Target, a cysteine methyltransferase from Thermotogae: MGGKSSLYKRIYETVRRVPRGKVATYGQIANIVGCTPRMVGFALAALKADDVPWHRIVNSKGTISLKDSDWGVIQRQMLEDEGIEFNEKKIDLARFGWQGDEY

Starting design, an 82-residue minibinder: SVRRLLRDLEEILAKPDPDPAAYALFMRQLKFGFSEAQKEEFISHFSPETQDALRAALKNGTPEDHERLLDLLMAEYAANNQ

Folding the sequences together gives this model.
Amino acid sequence: MGGKSSLYKRIYETVRRVPRGKVATYGQIANIVGCTPRMVGFALAALKADDVPWHRIVNSKGTISLKDSDWGVIQRQMLEDEGIEFNEKKIDLARFGWQGDEY
Amino acid sequence: SVRRLLRDLEEILAKPDPDPAAYALFMRQLKFGFSEAQKEEFISHFSPETQDALRAALKNGTPEDHERLLDLLMAEYAANNQ
């Protein structure tokens, strides 16, 4: 019980570190935390806190999954407001990808 | 709409390794974007066991709840598309 809550907490803390104007993939978050991308998906599905920038987490292709859904449209708008550029559907992860290992 | 979310879910399940980002957005829409009547309408499309898993994921949302739900959704999709 406590270990699962601790995992979600570590995922949220890692996502909070993704700065405005940068994105990370589900796999990148999973690698940092030591879990699977599936678990990152579950944590973000369960997210209730307002201070976790879930919108900065994108799929491994650098695209927004379910891009035409209400929440997919919102995610794109939030990223564009932060200065993220899309080439059609795709974010250039070399330009906008969070490094994660720099302090 | 419920019909749109069912279509989104089919897209998720049609791939051999469901996209975690799509799953997260799907659950967010179901949990926060629907009235109780819409949730019940959506849930009614699934087998009784999958309905139970959906309700558990919406109520508690533990990692085990989501793992069970996704496994059941994938199994139900596979059975319907043999």

The binder's second helix lies across target residues Y26, P37 to A45, W54, S65, L66 and W71. Its first helix reaches the target's L66, and its fifth meets the target's K4, Y8, R38 and F42. All structures here, and all judgments of whether a substitution strengthens, weakens or maintains binding, come from computation rather than measurement. Each design modifies the current lead, initially the starting design, and is compared with it. Substitutions always refer to the binder.

What do D8→I, K31→A and H66→F do together? D8 rests against the target's L66, K31 grazes its A45, A46 and K48, and H66 meets its F42.

Prediction: The modelled interaction gets weaker. I8 keeps its contact, A31 has no steady partner, and F66 extends to the target's A45 and A46. The contacts do not single out a cause.

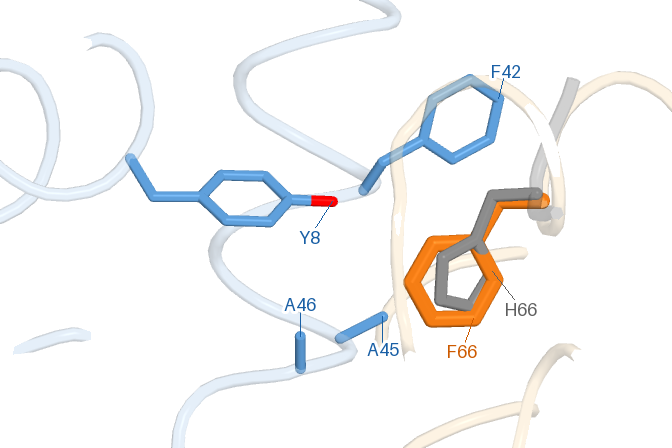
H66→F near target Y8, F42, A45 and A46, with the old side chain gray, the new one orange and target residues blue. In every panel, a dashed line is a polar contact in that particular model; some don't hold up in repeat predictions, and the text doesn't count them.

How does Q29→R fare? Q29, in the second helix, lies against the target's W71 and hydrogen-bonds to it.

Prediction: The predicted effect is negative. R29 still touches W71 but loses the hydrogen bond, and the binder's L25 leaves the target's L66. A long, positive side chain may fit awkwardly here.

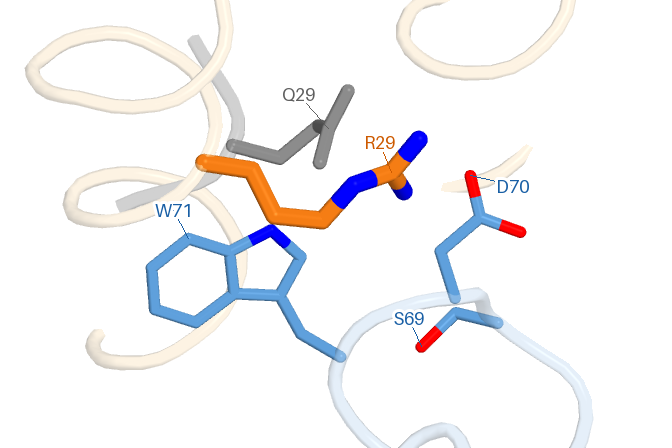
Q29→R near target S69, D70 and W71.

What happens with D8→R, Q29→M and H66→M? The original residues touch the target's L66, W71 and F42, respectively.

Prediction: The modelled interaction gets much weaker. No reliable bound arrangement emerges, so the loss cannot be traced to a particular contact or substitution.

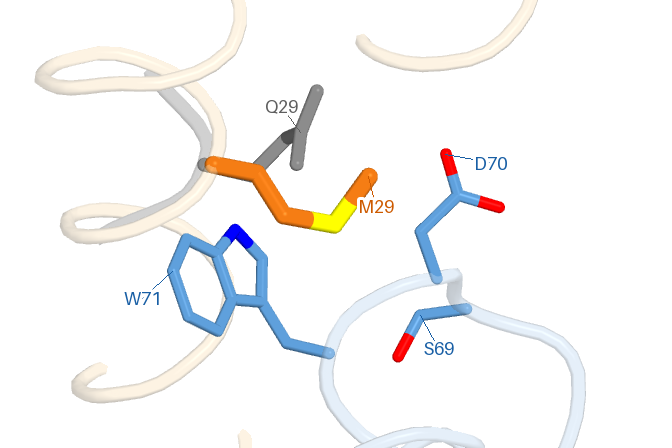
Q29→M near target S69, D70 and W71.

What follows from Y23→L? Y23, in the second helix, sets its ring against the target's F42.

Prediction: The predicted effect is strongly negative, and the binder cannot be placed with confidence. Leucine is hydrophobic too, but probably cannot replace a broad, flat ring beside F42.

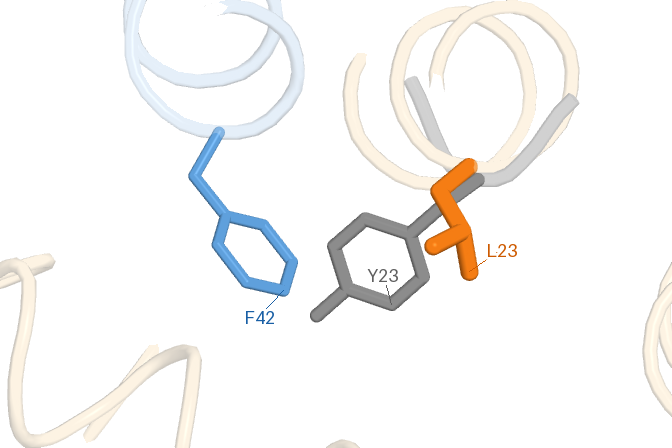
Y23→L near target F42.

What does D19→E do? D19, in the loop before the second helix, hydrogen-bonds to the target's S65.

Prediction: Modelled binding is about the same, so the lead stays. E19 keeps the bond, suggesting that either length of acidic side chain can reach the serine.

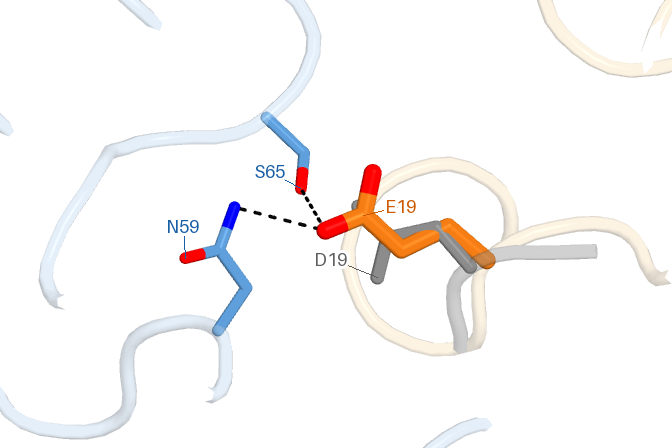
D19→E near target N59 and S65.

How do D8→L, E11→R and R28→E fare together? In the first helix, D8 touches the target's L66 and E11 brushes it. R28, in the second, lies against the target's W54 and W71.

Prediction: The predicted effect is strongly negative. L8 keeps its contact and R11 skims the target's D68. E28 touches W71 and bonds to it through its own backbone, but leaves W54, while the binder's P20, A24 and Q29 also lose interactions. A short, acidic side chain may suit the tryptophans poorly, though its role is not isolated.

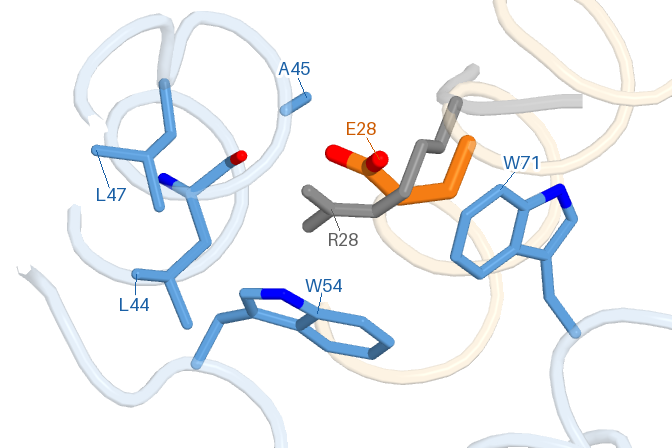
R28→E near target L44, A45, L47, W54 and W71.

What about R4→E, A22→E and L25→A? R4 has no steady partner, A22 touches the target's L66, and L25 sits among its W54, L66 and W71.

Prediction: The modelled interaction weakens. E4 remains unengaged, E22 shifts to the target's S65, and A25 touches S65 and L66 but neither tryptophan. The binder's D19 and Q29 lose their hydrogen bonds. Lost hydrophobic bulk is one plausible contributor.

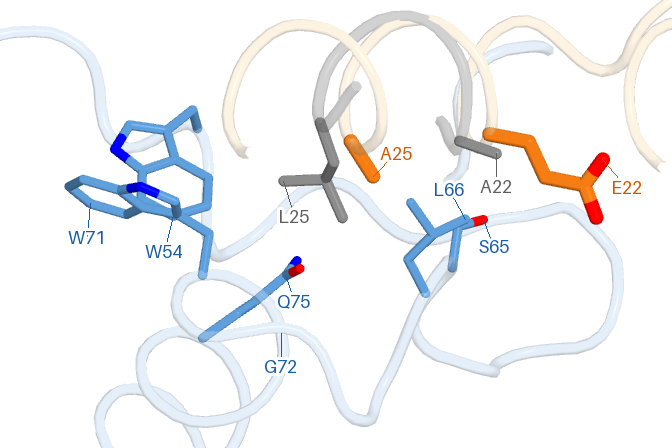
L25→A and A22→E near target W54, S65, L66 and W71.

What does R28→M do? R28 lays its long, charged side chain against the target's W54 and W71.

Prediction: The predicted effect is positive, and this design becomes the current lead. M28 keeps both tryptophans and adds the target's L44, while the binder's K31 gains a hydrogen bond to the target's L47 backbone. A flexible, uncharged chain plausibly fits this hydrophobic patch well.

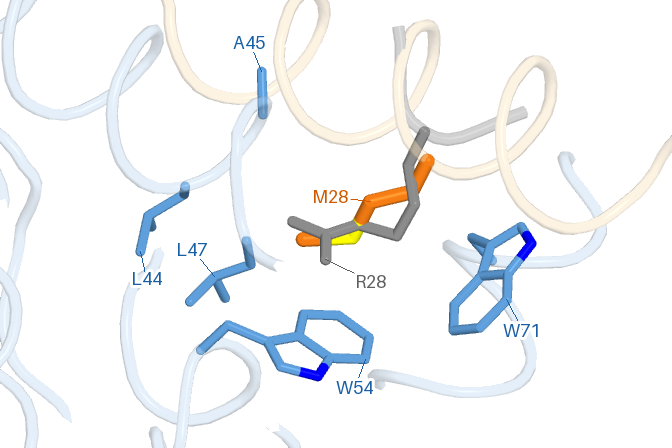
R28→M near target L44, W54 and W71.

How does Y23→F fare? In the current lead, Y23 touches the target's F42 and A45.

Prediction: Modelled binding is essentially unchanged, and Y23 stays. F23 keeps both contacts, and new polar links from the fifth helix bring no clear gain. Taken with the leucine result, this suggests that the ring matters and the hydroxyl does not.

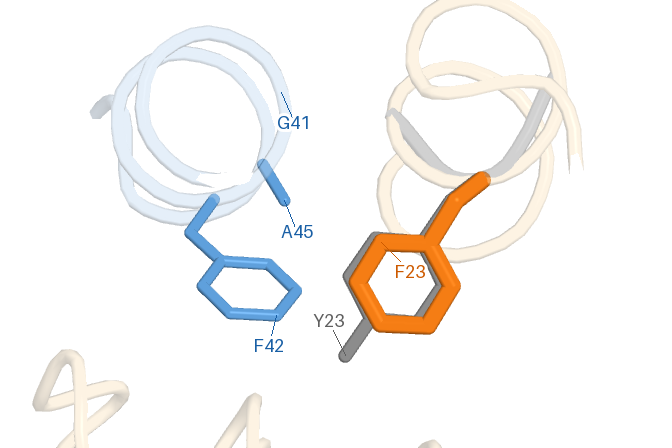
Y23→F near target G41, F42 and A45.

What does L25→A do by itself? L25 now rests against the target's L66 and W71.

Prediction: The modelled interaction gets weaker. A25 no longer reaches W71, and the binder's A22 loses the target's L66. Alanine is probably too small to span these hydrophobic side chains.

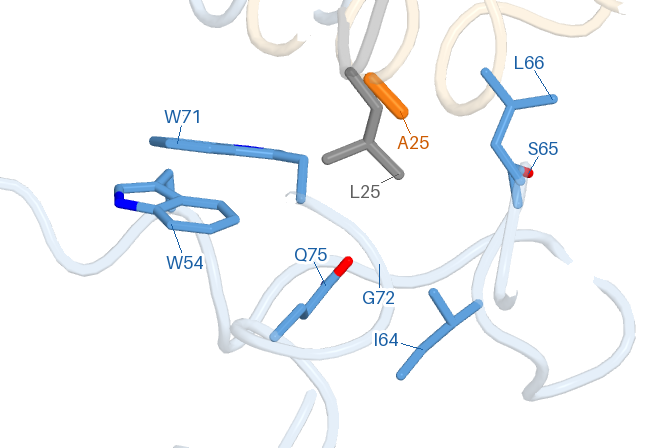
L25→A near target W54, L66 and W71.

What follows from G33→S? G33, in the loop after the second helix, makes only faint contact with the target's W71.

Prediction: The modelled interaction gets stronger, making this the current lead. S33 hydrogen-bonds to the target's D70 and W71, although some polar links elsewhere disappear, including the binder's Q29 bond to W71. A small polar side chain may help secure this edge of the site.

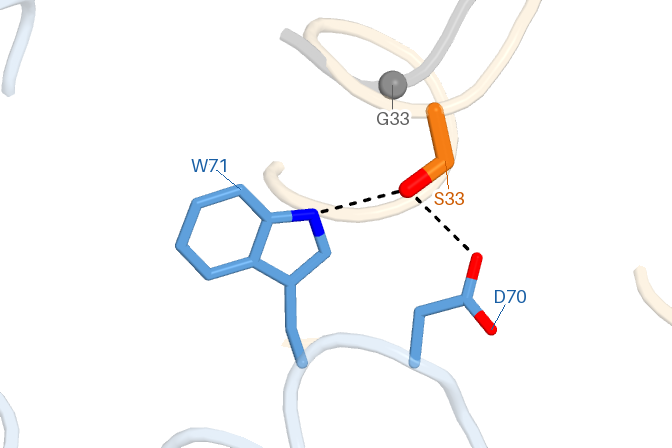
G33→S near target D70 and W71.

What happens with A21→T? A21, early in the second helix, sits against the target's Y26 and N59.

Prediction: The predicted effect is strongly negative. T21 only brushes the target's Y26, I57, V58, N59 and S65. Threonine branches close to the backbone and may crowd a spot where alanine fits snugly.

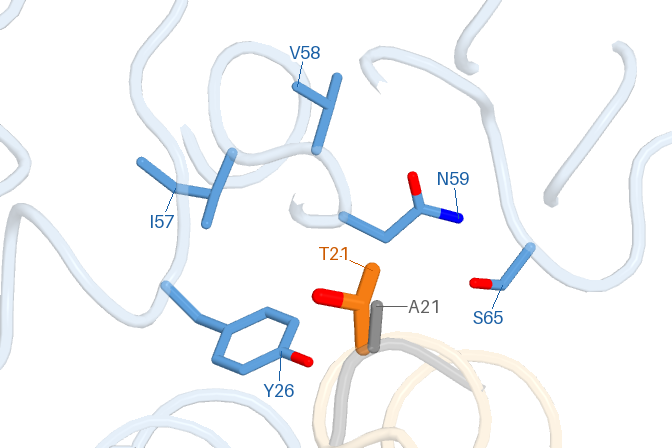
A21→T near target Y26, I57, V58, N59 and S65.

How do Q29→E, K31→R and E67→Q fare together? Q29 touches and hydrogen-bonds to the target's D70 and W71, and K31 bonds to its A45 backbone. E67, in the fifth helix, touches the target's F42 and forms a salt bridge with its K4.

Prediction: The predicted effect is positive, and all three are carried forward. E29 adds a hydrogen bond to the target's S69, despite sitting near the like-charged D70. R31 bonds to the target's A45 and L47 backbones and touches A46, as suits arginine's broad hydrogen-bonding tip. Q67 keeps F42 but loses the salt bridge. No single substitution can take the credit.

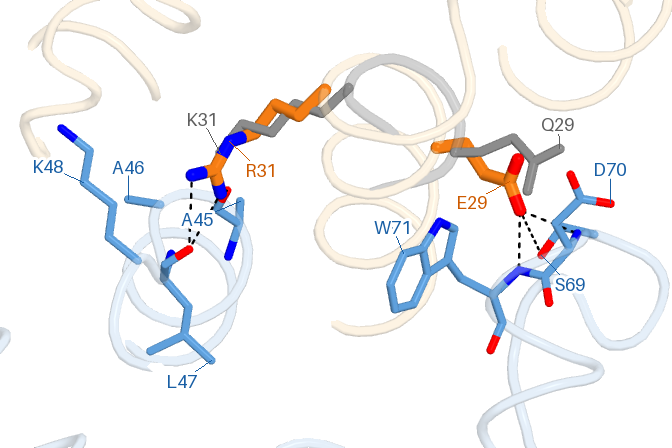
Q29→E and K31→R near target A45, A46, L47, S69, D70 and W71.

What does E29→A do? E29 makes contacts and hydrogen bonds along the target's S69, D70 and W71.

Prediction: Modelled binding holds about level, and E29 stays. A29 merely grazes W71, so glutamate's many contacts seem to add little overall, perhaps because repulsion from D70 offsets them.

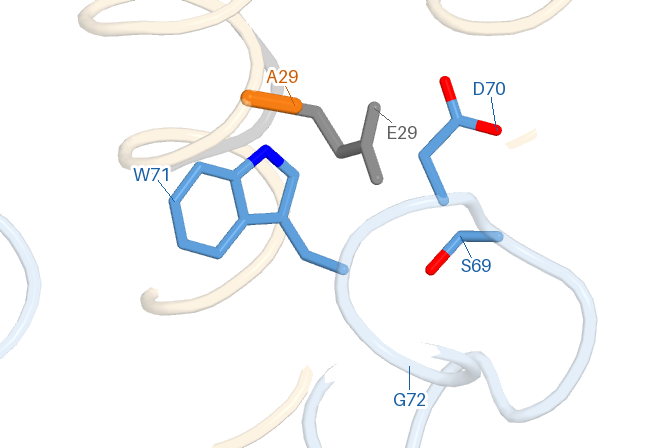
E29→A near target S69, D70 and W71.

What about I12→V, A21→M and L25→T? I12 touches the target's L66, A21 its Y26 and N59, and L25 its S65, L66 and W71.

Prediction: The predicted effect is negative. V12 keeps its contact, M21 reaches the target's Y26, L44 and I57, and T25 retains only L66. Losing W71 echoes the alanine results at position 25, though the other substitutions may contribute.

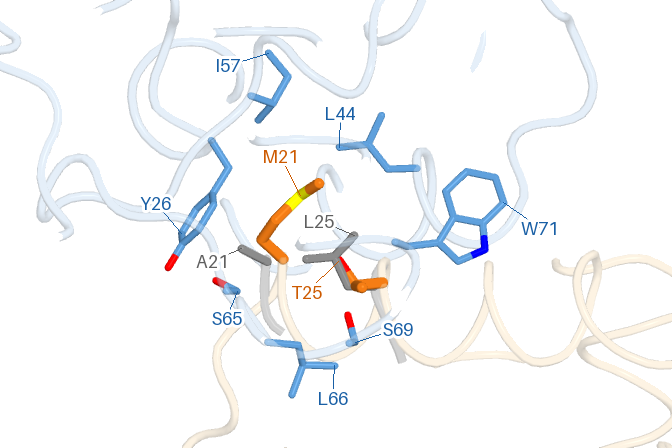
L25→T and A21→M near target Y26, L44, I57, S65, L66 and W71.

How does M28→R fare in the current lead? M28 lies against the target's W54 and W71.

Prediction: The predicted effect is neutral, and M28 stays. R28 touches both tryptophans, while the binder's R31 comes near the target's like-charged K48. Methionine's earlier advantage apparently depends on the surrounding residues.

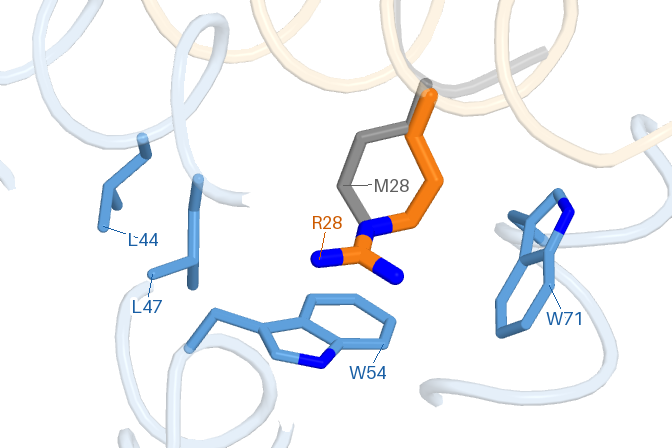
M28→R near target L44, L47, W54 and W71.

The best design overall carries R28→M, Q29→E, K31→R, G33→S and E67→Q. Its interface is modelled with confidence, and its predicted binding is much stronger than the starting design's.

Final design: SVRRLLRDLEEILAKPDPDPAAYALFMMELRFSFSEAQKEEFISHFSPETQDALRAALKNGTPEDHQRLLDLLMAEYAANNQ

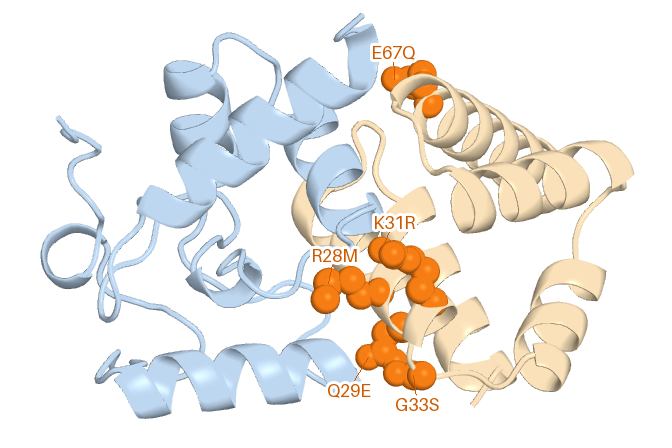
The whole final complex, with the target pale blue, the binder pale orange and side chains that differ from the start as orange spheres.

The predictions favor an interface carried by the binder's second helix. They call for a small residue, alanine, at 21 against the target's Y26, an aromatic ring at 23 against its F42, and leucine's hydrophobic bulk at 25 between its L66 and W71. Position 28 suits a long chain beside the target's W54 and W71, with methionine at least matching arginine. Serine at 33 supplies useful hydrogen bonding near the target's W71. Arginine at 31 and glutamine at 67 are supported only as part of a group. Position 19 accepts either acidic residue, and 29 accepts glutamate or alanine.

The predictions argue against threonine at 21, leucine at 23, shrinking 25, arginine at 29 and, less certainly, an acidic residue at 28.